Scientist: Which surface of the target, an archaeal HIT domain-containing protein, does this nanobody cover? Here are the sequences.

Target: MKTIFTEIIEGRIPCNLVYENDSVIAFLDINPASRGHTLLVPKEPVERIDQLSRDAAAELGAAIPKVCRAVMKATGAIAYNLIQNNGREAGMTVPHVHIHIIPRYPESSHSFTWNHGSLEQTEAAELAKSIKDSILD

Starting binder: EVQLVESGGGLVQPGGSLRLSCAASGFPFRLAIMSWVRQAPGKGLEWIGRILPSGDTNYNPSLQSLVTISRDNSKNTLYLQMNSLRAEDTATYYCARFRLATNGFDYWGQGTTVTVSS

Co-folded model of the target and the binder:
């Protein structure tokens, strides 16, 4: 699989590098939603987060707190969002797992909200059981 | 700790073939961009080529007809196949790991020596 992120990881396309270890890389988004918008990307080249190996997922998870602290300290932001999109219908534009770190400031104008719905109790119980039964070790 | 250990060097006749190995440990080898580099006696370093996690390769154009780089991620091993060897291919051969943060190689093996002679 070859994407713009694999080109960056391989050193063929320049980036504003923020962090690198054996398993992950982080760099600034070139079309940021806010000042300091950072992408945290596993070197493992899979499209959806549910496709990550156990070790890659663990290393990605371990990197999140330290990169977020660094972004917050450097930007002076008052809050931040973590957004990871899986599938085109969820807003995925690059088919390589990446976590958006989007700093928020007092003047921020964008919002992440949703319409609240409901689920009948019997249907919820059946769905919960179906999900539980689908978890494979 | 990161370790890279080359092996398979030795004496070979002109026109012969040789396969070198690099055993890797201490890092997720399957995710690493790996390279082979050589140094002939009294000369500078010469880049041979690289192999990506995907298995895709890029070679020094002057050597591409003589060499093939491969990897076995299940064994954490990098390989260099050399064919049609000439006296000028006498060198110490190193494997090295690429790191974007340094835009270069952050770990090198100790090298294995290949001597091409009658």
């Amino acid at each position: 699989m070859k994407t713009i992120f694999t080109e960056i990881i391989e050193g063929r396309i320049p980036c504003n590098l923020v962090y690198e270890n054996d398993s992950v890389i982080a760099f600034l988004d070139i079309n940021p939603a806010s000042r300091g918008h950072t992408l945290l990307v596993p070197k493992e080249p899979v499209e959806r987060i549910d496709q990550l190996s156990r070790d890659a997922a663990a290393e990605l998870g371990a990197a999140i707190p330290k990169v977020c602290r660094a972004v917050m300290k450097a930007t002076g932001a008052i809050a931040y969002n973590l957004i990871q999109n899986n599938g085109r219908e969820a807003g995925m534009t690059v088919p390589h797992v990446h976590i958006h770190i989007i700093p928020r400031y007092p003047e921020s104008s964008h919002s992440f909200t949703w319409n609240h719905g409901s689920l009948e109790q019997t249907e919820a119980a059946e769905l919960a059981k179906s999900i539980k039964d689908s978890i494979l070790d | 700790e990161v370790q890279l250990v080359e092996s398979g060097g030795g004496l070979v006749q002109p026109g012969g073939s040789l396969r070198l190995s690099c055993a890797a440990s201490g890092f997720p080898f399957r995710l690493a961009i790996m390279s082979w580099v050589r140094q002939a006696p009294g000369k500078g370093l010469e880049w041979i080529g690289r192999i990506l996690p995907s298995g895709d390769t890029n070679y020094n154009p002057s050597l591409q007809s003589l060499v093939t780089i491969s990897r076995d991620n299940s064994k954490n091993t990098l390989y260099l196949q050399m064919n049609s060897l000439r006296a000028e291919d006498t060198a110490t051969y190193y494997c090295a790991r690429f790191r974007l943060a340094t835009n270069g190689f952050d770990y090198w093996g100790q090298g294995t020596t290949v001597t091409v002679s009658s």

Colleague: It covers a largely charged patch: a helix carrying E10, the following loop with R12, a strand ending at E20, and loops bearing D22, K43 and E44. All structures and outcomes here are computed predictions, not measurements. Numbering is sequential along each chain and follows no antibody scheme.

Scientist: With the starting design as the current lead, what does R99S do?

Colleague: The binder's R99, in CDR3, rests against target E20 and N21 and forms salt bridges with E20 and D22, though it lies near the positive K43. Serine reduces predicted binding. The variant has no reliable pose, but a short, neutral side chain probably cannot replace arginine's reach to those acids.

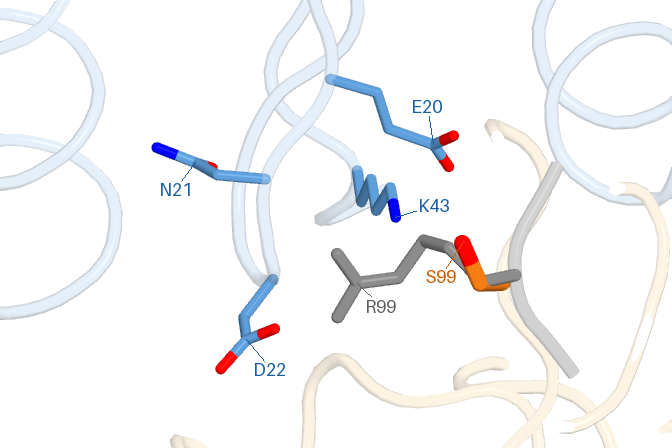
R99S is shown by target E20, N21, D22 and K43, with the old side chain gray, the new one orange and target residues blue. Each close-up shows one of several predicted models, with close polar atoms joined by dashes; a bond that most other predictions lack is treated as absent in the text.

Scientist: What about L31R, in CDR1?

Colleague: The binder's L31 lies against target K43 and E44. Predicted binding is reduced, and the new contacts are uncertain. Leucine may suit the hydrocarbon stems of those charged residues better than a long, polar side chain does.

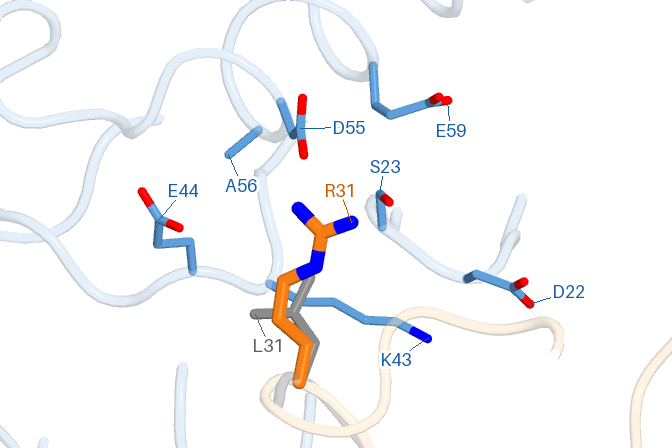
L31R is shown with nearby target residues, including K43 and E44.

Scientist: And R50G together with R97I?

Colleague: In CDR2, R50 hydrogen-bonds to the backbone of target E10, close to the like-charged R12. In CDR3, R97 makes a salt bridge with target D22. The pair reduces predicted binding and leaves no dependable pose. Losing either polar link could be responsible.

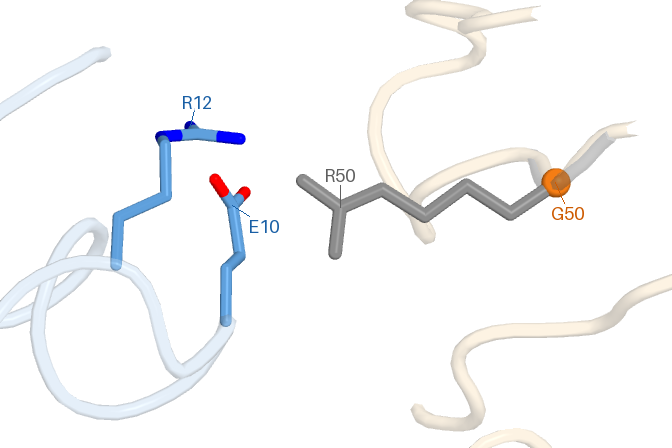
R50G appears beside target E10 and R12.

Scientist: How does P28N fare?

Colleague: This CDR1 proline sits against target D22. With asparagine, predicted binding is reduced. The binder cannot be placed with confidence, so I can only suggest that proline's rigid ring helps shape the loop.

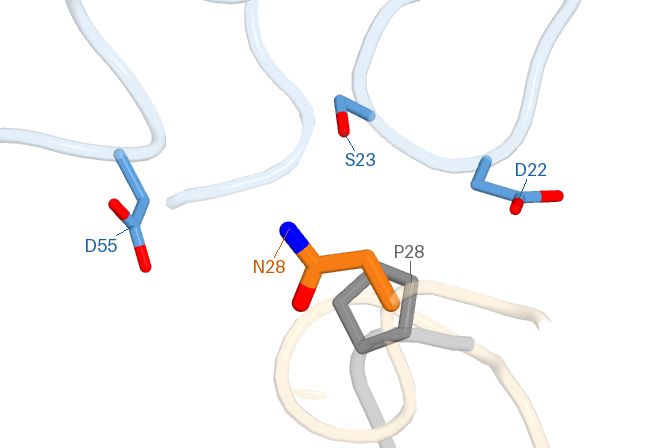
P28N is drawn with target D22, S23 and D55.

Scientist: Suppose I33H comes with R99K?

Colleague: I33 in CDR1 touches target E10, while the binder's R99 pairs with target E20 and D22. Predicted binding is reduced, with no clear pose to inspect. Lysine keeps the charge but lacks arginine's broad hydrogen-bonding head, and histidine makes a nonpolar contact more polar. Either might matter.

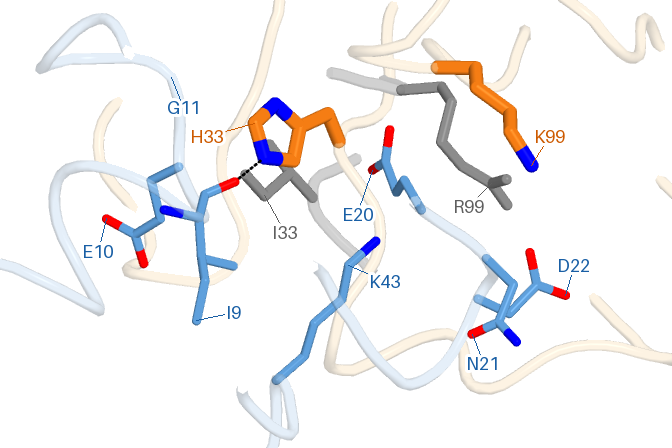
I33H and R99K appear among target residues including E10, E20 and D22.

Scientist: What happens with L52W and R99H?

Colleague: L52 in CDR2 leans on target E10, and the binder's R99 again starts from its salt bridges. This variant also has reduced predicted binding and an unresolved pose. Histidine is shorter than arginine and mostly neutral, and tryptophan may crowd the target helix, but their effects cannot be separated.

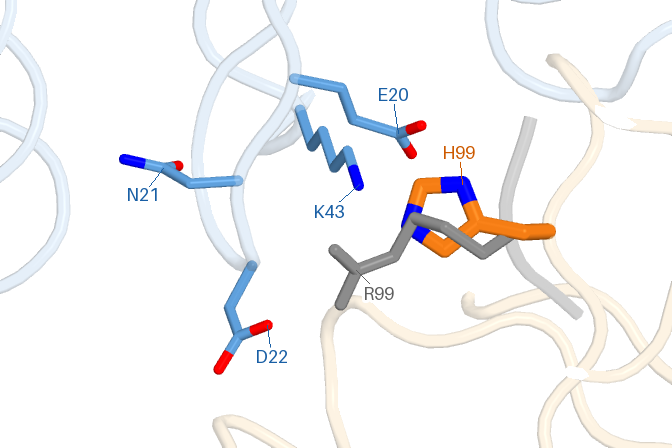
R99H is shown near target E20, N21, D22 and K43.

Scientist: What does L31N give?

Colleague: It replaces the leucine resting on target K43 and E44, and predicted binding is reduced, so the starting design remains the current lead. No trustworthy pose emerges. Since arginine and asparagine both lose here, the position seems to prefer leucine's nonpolar bulk.

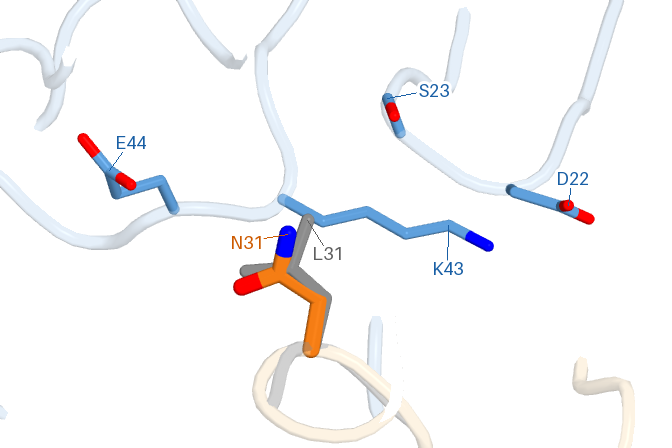
L31N is drawn beside target D22, S23, K43 and E44.

Scientist: How about N58D, in CDR2?

Colleague: The binder's N58 has no consistent contact with the target. Aspartate improves predicted binding, and this variant becomes the current lead. D58 forms a salt bridge with target R12. The swap adds a negative charge with almost no change in size, which probably suits a spot where the binder's R50 and the target's R12 put positive charges close together.

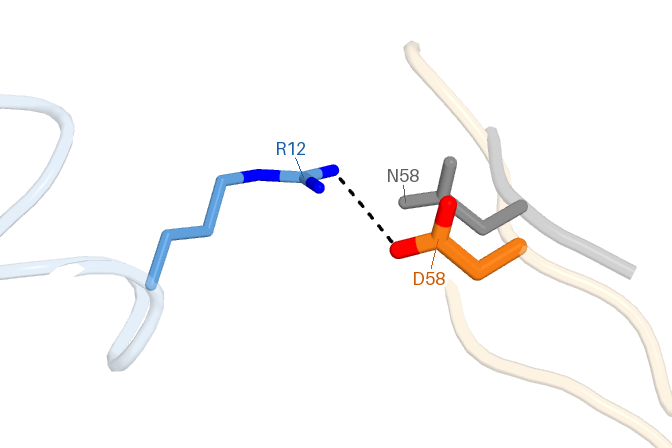
N58D is shown with target R12.

Scientist: On that background, what do R99I and L100Q do?

Colleague: In the current lead, R99 touches target E20 and N21, hydrogen-bonds to the N21 backbone and pairs with D22. Its CDR3 neighbor L100 uses its backbone to hydrogen-bond with target E20. Predicted binding is greatly reduced, and no reliable pose remains. Isoleucine cannot make arginine's polar links, a plausible cause, though glutamine may add to the loss.

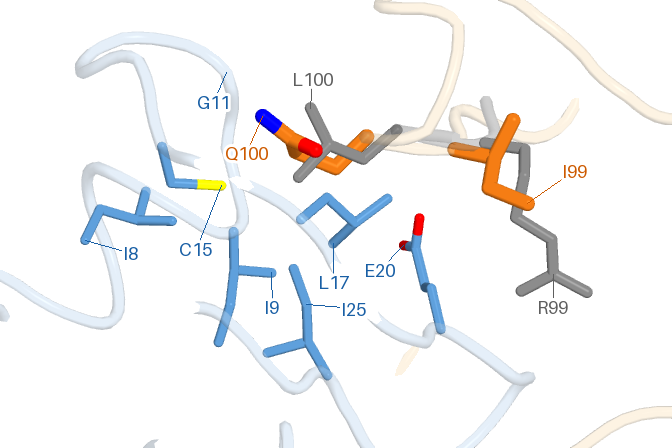
R99I and L100Q appear with target residues including I9, G11, L17 and E20.

Scientist: And A101I, further along CDR3?

Colleague: The binder's A101 makes a backbone hydrogen bond with target E20. Predicted binding is improved, so the swap joins N58D in the current lead. I101 keeps that bond and lies across target L17, V18, Y19 and E20. Elsewhere, binder L100 now meets target I9, while binder R30 loses a hydrogen bond to target S53. The larger side chain likely covers a hydrophobic stretch along the strand that alanine leaves exposed.

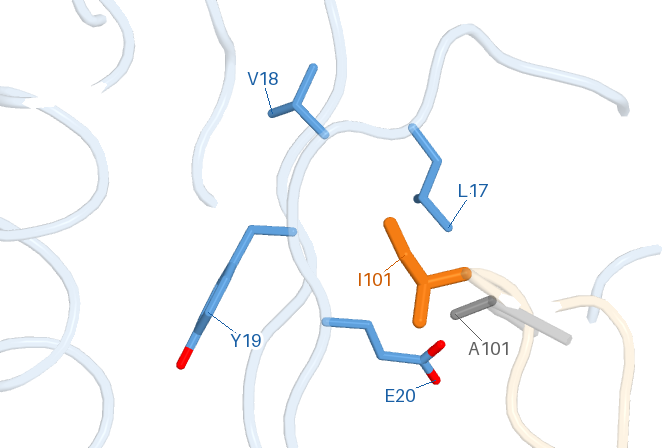
A101I is drawn with target L17, V18, Y19 and E20.

Scientist: What comes of P53Q with G104K?

Colleague: P53 in CDR2 only grazes target E10, and G104 in CDR3 has no lasting target contact. Together the swaps improve predicted binding, and both are carried forward. Q53 hydrogen-bonds to the backbone of target K43, whereas K104 finds no regular partner. The new bond is a possible explanation, but neither swap appears alone, and replacing proline or glycine can also change how a loop moves.

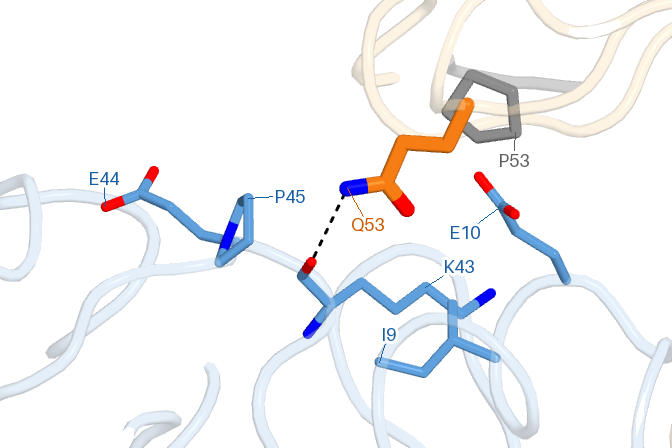
P53Q is shown among target I9, E10, K43, E44 and P45.

Scientist: What does R97I do by itself?

Colleague: The binder's R97 still has its salt bridge with target D22. The swap reduces predicted binding and is dropped. I97 makes no stable target contact, and other contacts shift: binder F27 meets target D22, for instance, while binder L31 leaves target K43. The salt bridge appears to be worth more than that replacement packing.

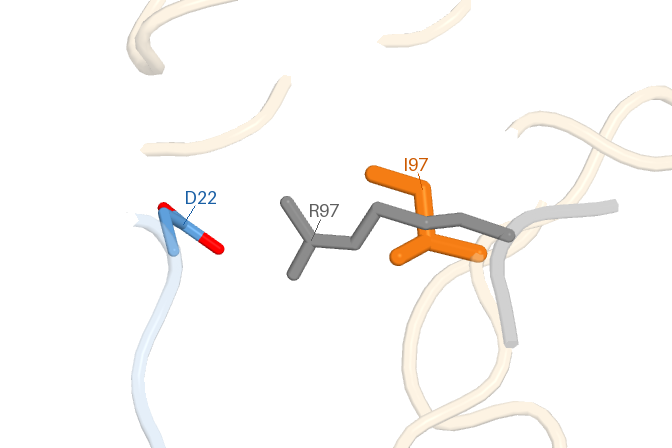
R97I appears with target D22.

Scientist: And Q53R?

Colleague: The binder's Q53 hydrogen-bonds to the backbone of target K43. With arginine, predicted binding is reduced, so glutamine stays. R53 touches target I9 and gains both a salt bridge and a backbone hydrogen bond with E10, but the K43 bond goes, as does a hydrogen bond from binder S54 to target E10. Those losses may outweigh the gains, as an exposed salt bridge often contributes little.

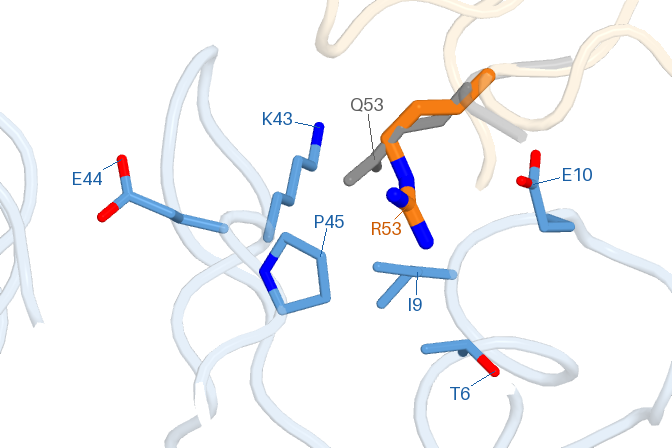
Q53R is drawn with target residues including I9, E10 and K43.

Scientist: What about F29I plus T57K?

Colleague: F29 in CDR1 has no persistent target contact, and T57 in CDR2 just brushes target R12. Predicted binding is improved, and both swaps enter the current lead. Neither new side chain holds a contact with the target. Binder Q53 moves its hydrogen bond from the backbone of target K43 to that of I9 and settles against I9, while binder P28 and L52 lose contact with target D22 and R12, respectively. The contacts do not clearly explain the gain, which may come indirectly from loop shape.

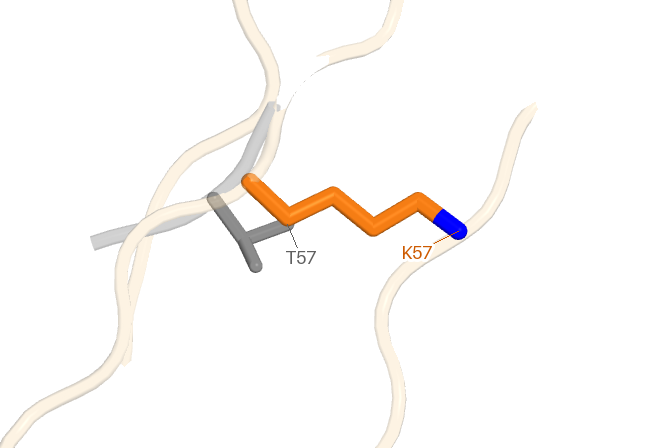
T57K is shown with no target residue close enough to draw.

Scientist: How does I101V compare?

Colleague: The binder's I101 spans target L17 through E20. Trimming it to valine reduces predicted binding, so isoleucine is kept. V101 retains the backbone bond to E20 and the packing against Y19 and E20, but no longer reaches L17 or V18; binder F27 also comes to touch target D22. As with alanine, the smaller side chain probably covers too little of the hydrophobic patch.

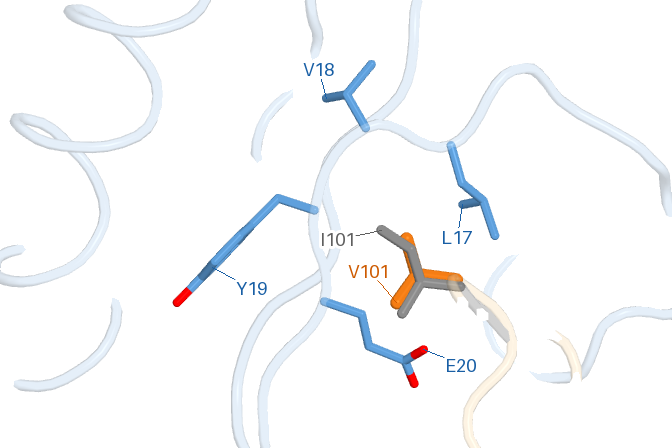
I101V appears beside target L17, V18, Y19 and E20.

Scientist: And L31A combined with R99K?

Colleague: Binder L31 rests on target K43, and binder R99 lies against target E20 while pairing with D22. Predicted binding is sharply reduced, and the pose is too uncertain to read. The loss fits a need for both leucine's bulk and arginine's shape, though the share of each is unknown.

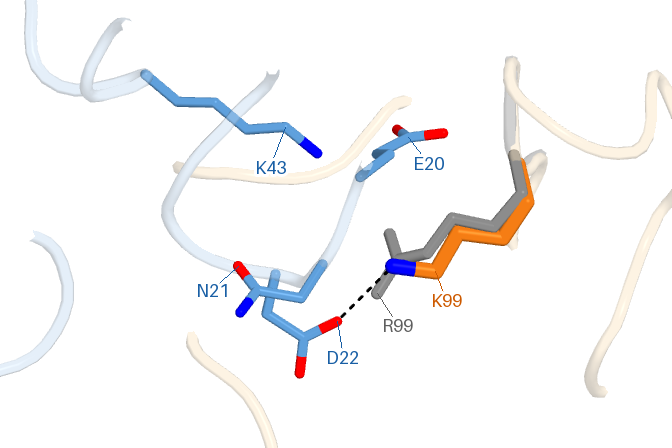
R99K is shown with target E20, N21, D22 and K43.

Scientist: Which design comes out best overall?

Colleague: The one carrying F29I, P53Q, T57K, N58D, A101I and G104K. Its predicted binding is greatly improved over the start, and its interface is modelled with confidence.

Final binder: EVQLVESGGGLVQPGGSLRLSCAASGFPIRLAIMSWVRQAPGKGLEWIGRILQSGDKDYNPSLQSLVTISRDNSKNTLYLQMNSLRAEDTATYYCARFRLITNKFDYWGQGTTVTVSS

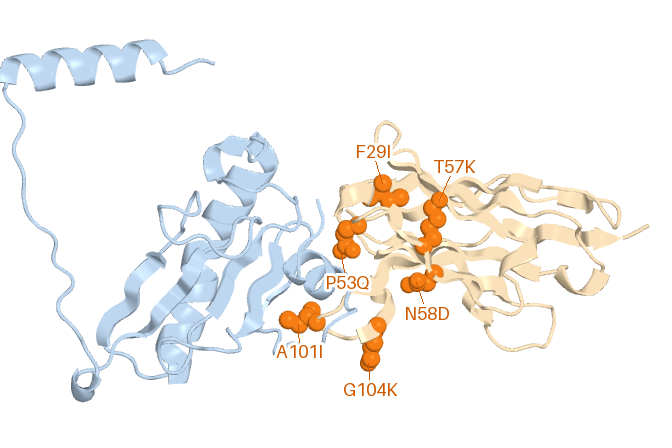
The whole final complex shows the target in pale blue and the binder in pale orange, with side chains that differ from the start as orange spheres.

Scientist: So what does this target want from a binder?

Colleague: The predictions favor a CDR3 that combines charge with nonpolar coverage. Arginines at binder positions 97 and 99 pair with target D22, and the backbones of binder L100 and I101 hydrogen-bond to target E20. The leucine covers target I9 and G11, while the isoleucine is large enough to reach L17 and V18.

Around that core, they favor aspartate at binder position 58 facing target R12, leucine at 31 against target K43, and glutamine over arginine at 53. Binder R30 and D56 also pair with target E44 and K2, respectively, and binder I33, L52 and S54 surround target E10, though no single swap tests those contacts.

They disfavor replacing either CDR3 arginine, putting polar side chains at 31, exchanging proline for asparagine at 28, and shrinking 101. Added charge is favored only selectively, since a new salt bridge may not repay the hydrogen bonds it displaces.